The site considered here, on the protein component of ribonuclease P from the Patescibacteria group, poses a mixed chemical problem. Aromatic and aliphatic side chains lie across its strands and an adjoining helix, with lysine and arginine close by, so a binder must cover nonpolar surface while accommodating positive charge. All structures and binding outcomes described here come from computation, not experiment.

Target sequence: MLSAKHRLRHEKDIKALFAEGKGVFDAVCGLKYRKNGLSDSRFAVVVGTKVSKSAVDRNKVRRRIRSVLEARMDAIKPGYDVAFLVRPGAIKKDFKAIETAVVSSLTRAKLL

Starting nanobody (VHH): EVQLVESGGGLVQAGGSLRLSCVASGISLSDSFNAWYRQPPGNERDWVATIWVVYEFYADSVKGRFTVSRDNAKNTLYLQMNSLEPEDTATYYCWDSRAKIWGQGTLVTVSS

Here is the predicted structure of the unmutated complex.
Amino acid sequence: MLSAKHRLRHEKDIKALFAEGKGVFDAVCGLKYRKNGLSDSRFAVVVGTKVSKSAVDRNKVRRRIRSVLEARMDAIKPGYDVAFLVRPGAIKKDFKAIETAVVSSLTRAKLL
Amino acid sequence: EVQLVESGGGLVQAGGSLRLSCVASGISLSDSFNAWYRQPPGNERDWVATIWVVYEFYADSVKGRFTVSRDNAKNTLYLQMNSLEPEDTATYYCWDSRAKIWGQGTLVTVSS
């Protein structure tokens, strides 16, 4: 579970990523990010119902992505708002594939 | 060699509809973040909508009236604009995140 200071929760702040943010993507997720002017980076993991109708499956992939972020929080560049948008195919991926994609996306965004 | 070309702009009465198109060449729009922005006369460029995979996001000012879509087979991004208001008068630009390019824009004028 991400601590509260690392949670990007407000719709206004998430929408700002699409108005002003940069993006990268791969086979598992798309990443939108921008500087936030805060001391900490904040993360949202978005899994739409079009990705899976199963709330259990959607929550599972959210937990997996959050676990990858938690394990690397000290190495992730601070001061960014970041949203992960999960692809339909990501539900079927194992944890290692999800981890590799999250790390790759953060690296290509120069946040790792 | 890489281009985005917008079309479909013009003069329309308030309450009317227009459909803008943005045809990409030299790149594929599939799997990219694509967006529409608009620049009202004498004002800054404003975000309108973003599409990625199954996700669509809209500025509050257009939500419920505009719809972004993409036809990957035609390599074309669309913006369907309904219930147009004079405040929608602007040059509309499409954006592709992978190539990091803008189109040249298409002018929409909404008269009362």

Numbering is sequential along each chain. Each mutant is made from, and compared with, the incumbent, the best design so far. Replacements are always in the binder, whose recognition loops are CDR1, CDR2 and CDR3.

## Mutant 1

If the binder takes on aspartate 31 to arginine and serine 32 to asparagine, both in CDR1, its engagement with the target is predicted to be impaired. Asp31 forms a salt bridge with target Arg87, whereas Arg31 sets one positive charge beside another. Position 32 only grazes target Phe25 in either form, so the charge reversal is the likelier cause, though it is not isolated.

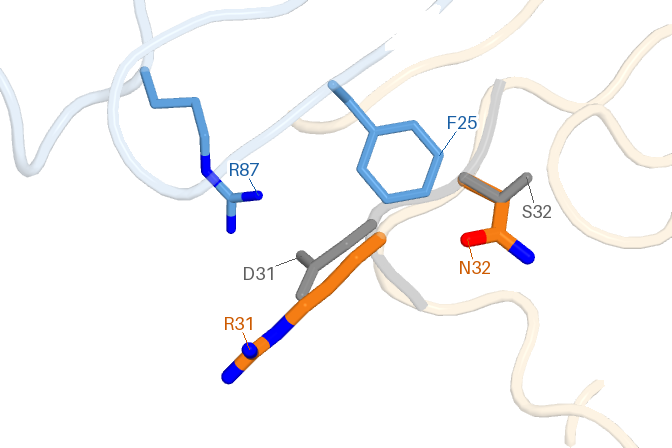
Aspartate 31 to arginine and serine 32 to asparagine, with old side chains gray, new ones orange, and target Phe25 and Arg87 blue. In every panel, a dashed line is a polar contact in that particular model; the text counts only contacts that most of the models share.

## Mutant 2

The binder bearing aspartate 31 to tryptophan is expected to hold the target less well than the incumbent. The indole lies against target Phe25, Ala27 and Arg87, but the salt bridge is gone. Broader packing apparently does not repay the loss of the charge pair.

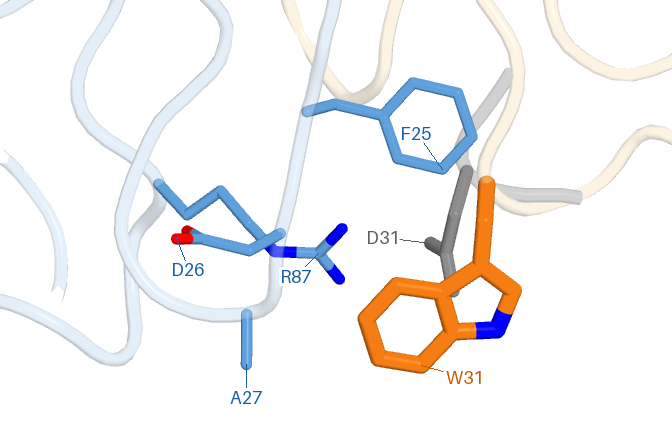
Aspartate 31 to tryptophan, with target Phe25, Asp26, Ala27 and Arg87.

## Mutant 3

For the mutant combining aspartate 31 to valine with valine 54 to serine in CDR2, computed binding strength shrinks. Val31 touches target Phe25 but cannot pair with Arg87, while Ser54 keeps valine's contact with target Lys50. The missing carboxylate is again a plausible cause, although the serine may contribute.

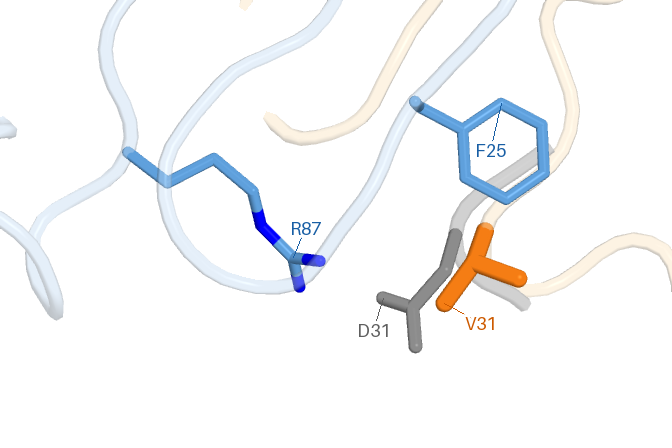
Aspartate 31 to valine, with target Phe25 and Arg87.

## Mutant 4

If the binder takes on aspartate 31 to glutamate and, in CDR2, phenylalanine 57 to isoleucine, its predicted engagement is enhanced. Glu31, longer by a methylene, keeps the salt bridge to target Arg87 and also reaches Phe25. Ile57 stays against target Phe18 but gives up the ring's contact with Leu85. Neither replacement can be credited alone, and both pass into the new incumbent.

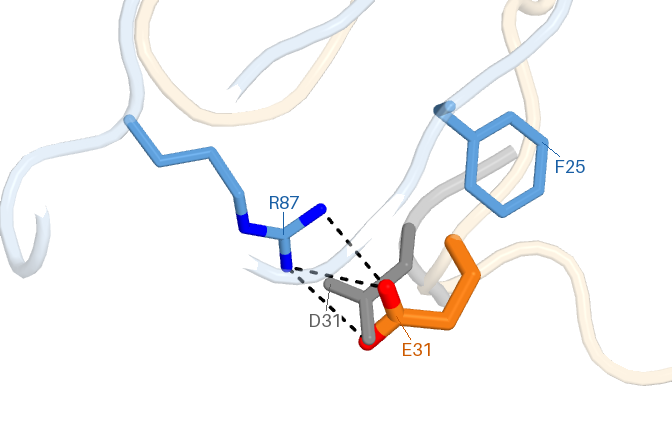
Aspartate 31 to glutamate, with target Phe25 and Arg87.

## Mutant 5

The binder bearing phenylalanine 33 to leucine in CDR1 and tyrosine 55 to tryptophan in CDR2 is predicted to bind far worse than the incumbent. Phe33 covers target Gly23, Phe25, Gly30, Lys32 and Leu85. Tyr55 hydrogen-bonds to the target backbone at Val46, Gly48 and Val86 and rests against Val46, Leu85 and Val86. The mutant cannot be placed reliably, so the damage may lie at either site or both.

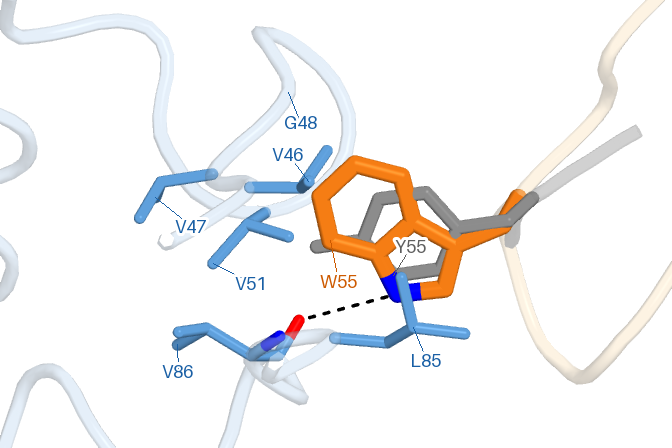
Tyrosine 55 to tryptophan, with target Val46, Gly48, Leu85 and Val86.

## Mutant 6

For the mutant with glutamate 31 to aspartate and phenylalanine 33 to isoleucine, predicted binding strength falls sharply. No dependable binding geometry emerges. Since aspartate already paired with target Arg87 in the starting design, suspicion falls mainly on Ile33, whose branched side chain may fit poorly where a flat ring lay across the target's strands.

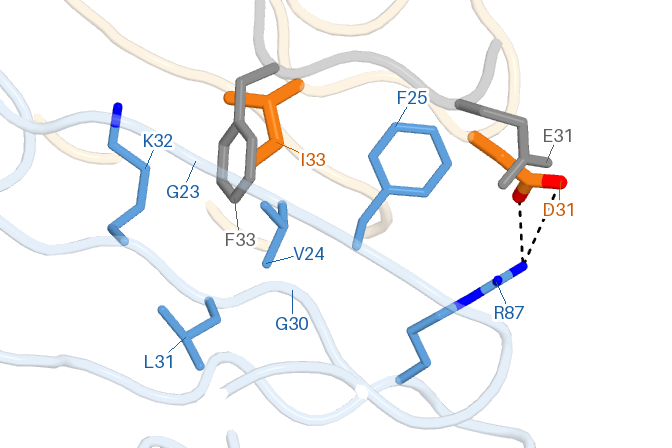
Glutamate 31 to aspartate and phenylalanine 33 to isoleucine, with target Phe25, Gly30, Lys32 and Arg87.

## Mutant 7

If the binder takes on phenylalanine 33 to leucine and the framework replacement threonine 50 to glutamate, engagement is expected to be severely impaired. Thr50 sits against target Phe18 in the incumbent, but the mutant's contacts are uncertain. Burying a carboxylate beside that nonpolar ring could compound the loss of binder Phe33, although the two effects are not separated here.

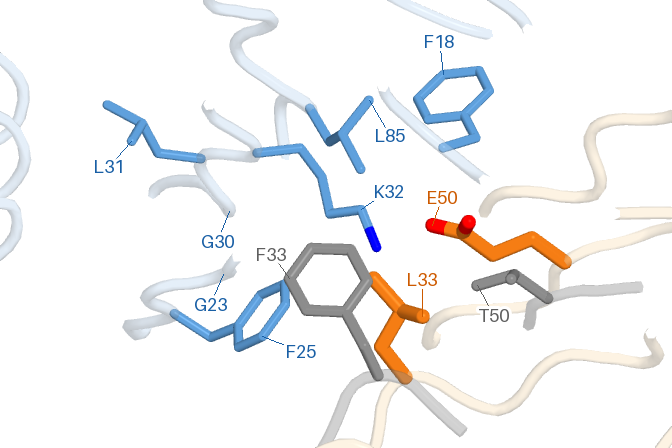
Phenylalanine 33 to leucine and threonine 50 to glutamate, with target Phe18, Phe25, Gly30 and Leu85.

## Mutant 8

The binder bearing phenylalanine 33 to isoleucine and tyrosine 55 to phenylalanine is modelled as binding far more weakly than the incumbent. Its orientation on the target is unresolved. Phe55 lacks the hydroxyl that presumably takes part in tyrosine's hydrogen bonds to the target backbone. However, Ile33 also accompanies the large loss in mutant 6, so the hydroxyl's own worth remains open.

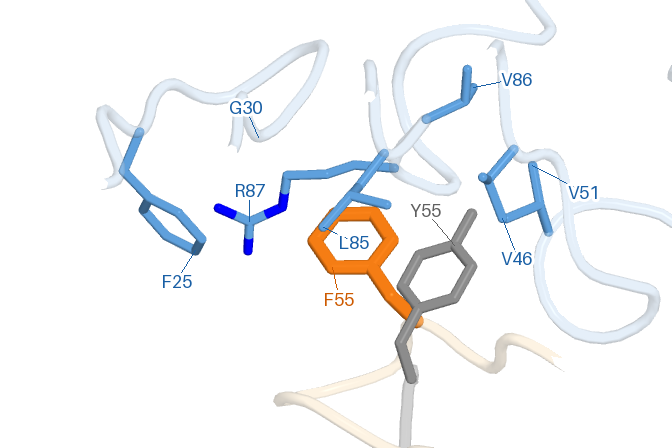
Tyrosine 55 to phenylalanine, with target Val46, Val51, Leu85 and Val86.

## Mutant 9

For the tyrosine 55 to aspartate mutant, computed binding strength drops steeply. This single replacement is enough to leave the complex without a credible arrangement. Aspartate is probably too short to reproduce tyrosine's hydrogen bonds, and its charge would be costly to bury among target Val46, Leu85 and Val86.

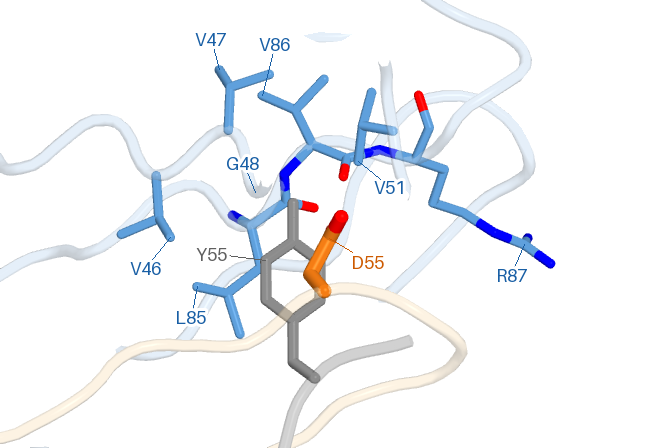
Tyrosine 55 to aspartate, with target Val46, Gly48, Leu85 and Val86.

## Mutant 10

If the binder takes on phenylalanine 33 to leucine alone, its predicted engagement is impaired. Leu33 retains target Phe25 but loses Gly23, Gly30, Lys32 and Leu85, and binder Glu31 also slips off target Phe25. The breadth of the ring thus seems to matter beyond its hydrophobicity. The loss is milder than in mutants 5 and 7, suggesting that Trp55 and Glu50 each add harm there.

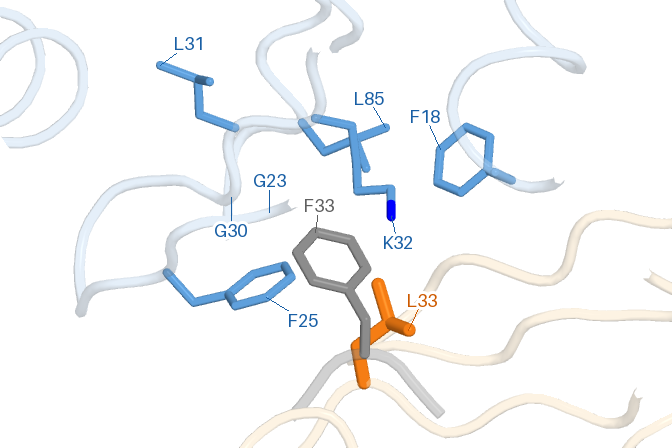
Phenylalanine 33 to leucine, with target Gly23, Phe25, Gly30, Lys32 and Leu85.

## Mutant 11

The binder bearing tryptophan 52 to phenylalanine in CDR2 is predicted to hold the target better than the incumbent. The smaller ring meets the same target residues: Phe25, Cys29, Gly30, Leu85 and Arg87. Binder Ser32 now packs against target Phe25 and binder Val53 against target Arg87, while framework Trp47 loses touch with target Lys15. Less bulk may let the neighbouring loops settle closer. Phe52 is carried forward.

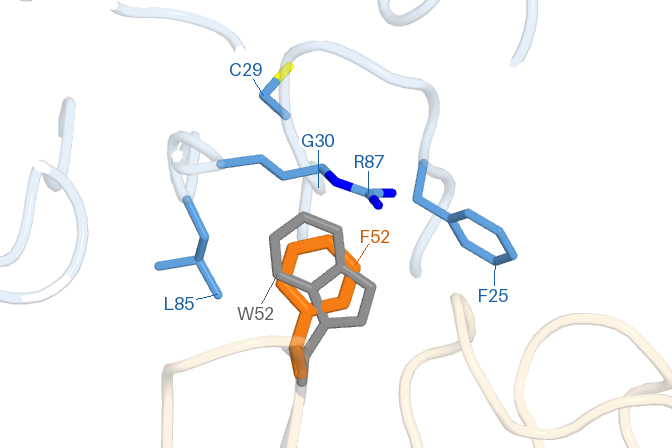
Tryptophan 52 to phenylalanine, with target Phe25, Cys29, Gly30, Leu85 and Arg87.

## Mutant 12

For the mutant with tyrosine 55 to aspartate and isoleucine 57 to leucine, expected binding strength shrinks greatly. Without a trustworthy complex, it is unclear whether Leu57 keeps isoleucine's contact with target Phe18. Asp55 alone produces a large loss in mutant 9 and could account for this one, so little can be inferred about leucine.

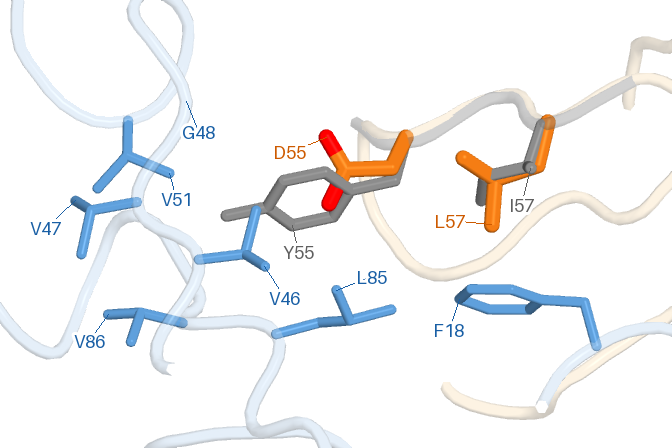
Tyrosine 55 to aspartate and isoleucine 57 to leucine, laid onto the earlier design's pose, with target Phe18, Val46, Gly48 and Val86.

## Mutant 13

If the binder takes on serine 97 to asparagine in CDR3, its modelled engagement is enhanced. Ser97 merely brushes target Phe25, whereas Asn97 rests against target Gly23 and hydrogen-bonds to its backbone. Glycine has no side chain to shield its main chain, and the longer amide appears to have the reach to exploit this. The mutant becomes the incumbent.

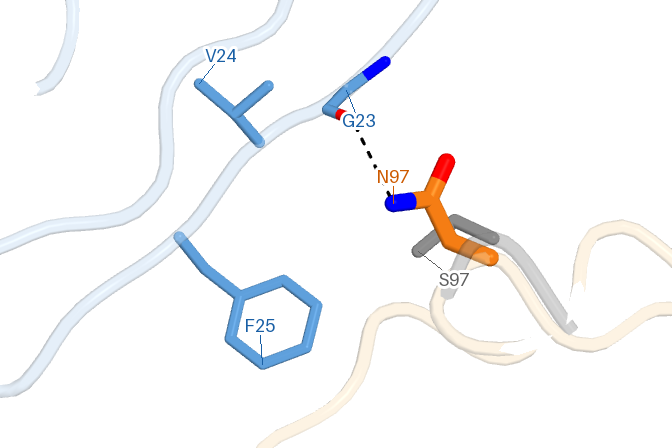
Serine 97 to asparagine, with target Gly23, Val24 and Phe25.

## Mutant 14

The binder bearing valine 54 to isoleucine is expected to bind about as well as the incumbent. Ile54 keeps the contact with target Lys50 and extends to Val51. The contacts do not explain why this extra packing brings no clear gain, and Val54 is retained.

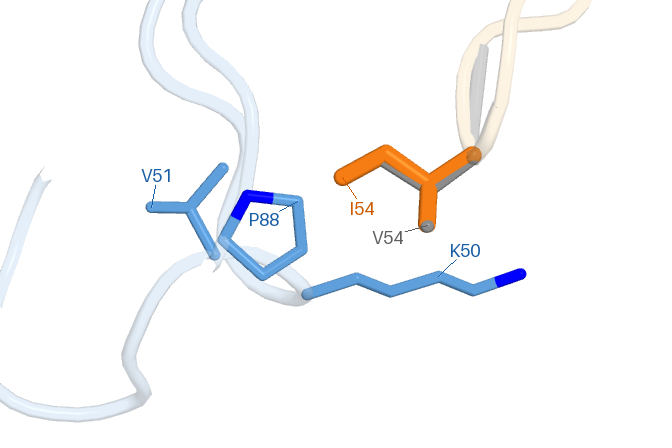
Valine 54 to isoleucine, with target Lys50, Val51 and Pro88.

## Mutant 15

For the mutant with glutamate 31 to leucine and tyrosine 55 to methionine, predicted binding strength is greatly reduced. No convincing placement is found. Leucine cannot form the salt bridge to target Arg87, and methionine, though hydrophobic, offers neither tyrosine's rigid ring nor its hydroxyl. Both losses may contribute.

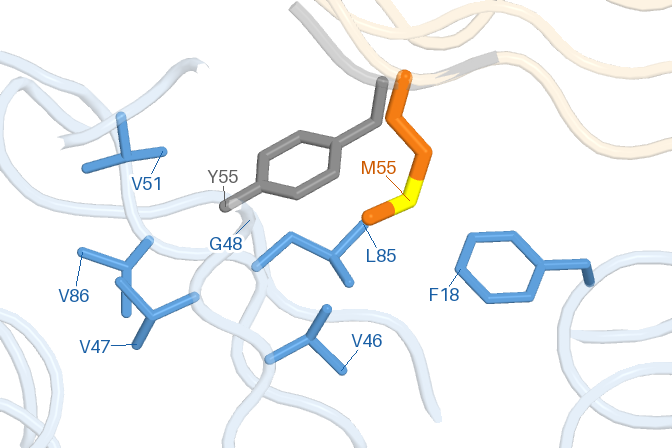
Tyrosine 55 to methionine, with target Val46, Gly48, Leu85 and Val86.

## Mutant 16

If the binder takes on tyrosine 55 to valine, its engagement is predicted to be severely impaired. The bound arrangement is again uncertain. Valine is probably too small to fill the space by target Val46, Leu85 and Val86, and its side chain cannot hydrogen-bond. Because it is neutral, the losses at this position appear to involve more than a buried charge.

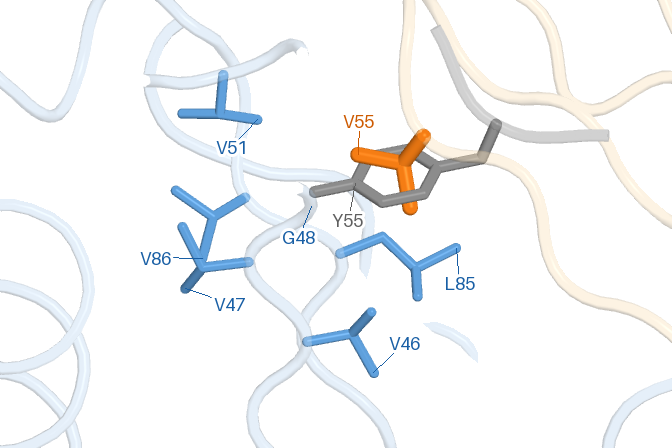
Tyrosine 55 to valine, with target Val46, Gly48, Leu85 and Val86.

## The resulting design

The best design is mutant 13, which carries aspartate 31 to glutamate, tryptophan 52 to phenylalanine, phenylalanine 57 to isoleucine and serine 97 to asparagine. It is predicted to bind far better than the starting nanobody, and its interface is modelled with confidence.

Final sequence: EVQLVESGGGLVQAGGSLRLSCVASGISLSESFNAWYRQPPGNERDWVATIFVVYEIYADSVKGRFTVSRDNAKNTLYLQMNSLEPEDTATYYCWDNRAKIWGQGTLVTVSS

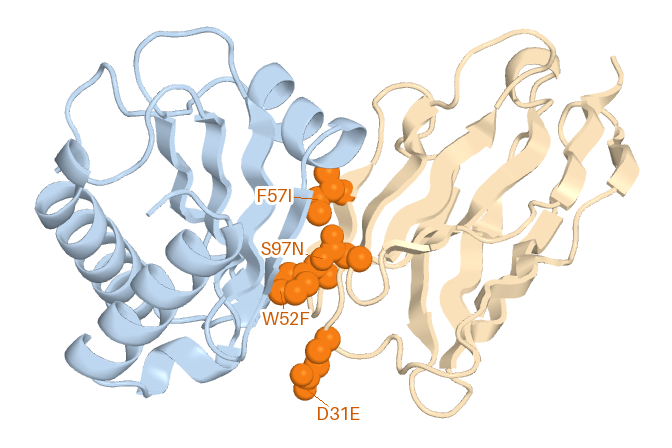
The final complex, with the target pale blue, the binder pale orange, and side chains that differ from the start as orange spheres.

The predictions favor an aromatic core in the binder. Tyr55 combines nonpolar packing with hydrogen bonds to the target backbone, Phe33 spreads across the strands around target Phe25 and Gly30, and position 52 does better with phenylalanine than with tryptophan.

Around this core they favor an acid at position 31, paired with target Arg87, and asparagine at 97, reaching the backbone of target Gly23. Position 54 accepts valine or isoleucine, while Ile57, against target Phe18, is supported only together with Glu31. Binder Tyr37, Trp47 and Thr50 also meet target Phe18, and binder Asp60 pairs with target Lys15, but none of these is tested alone.

The predictions disfavor losing the acid at 31, placing an aliphatic residue at 33 and, more tentatively, putting glutamate at 50. Above all, they favor keeping tyrosine at 55, where every replacement tried, alone or in combination, comes with a large computed loss.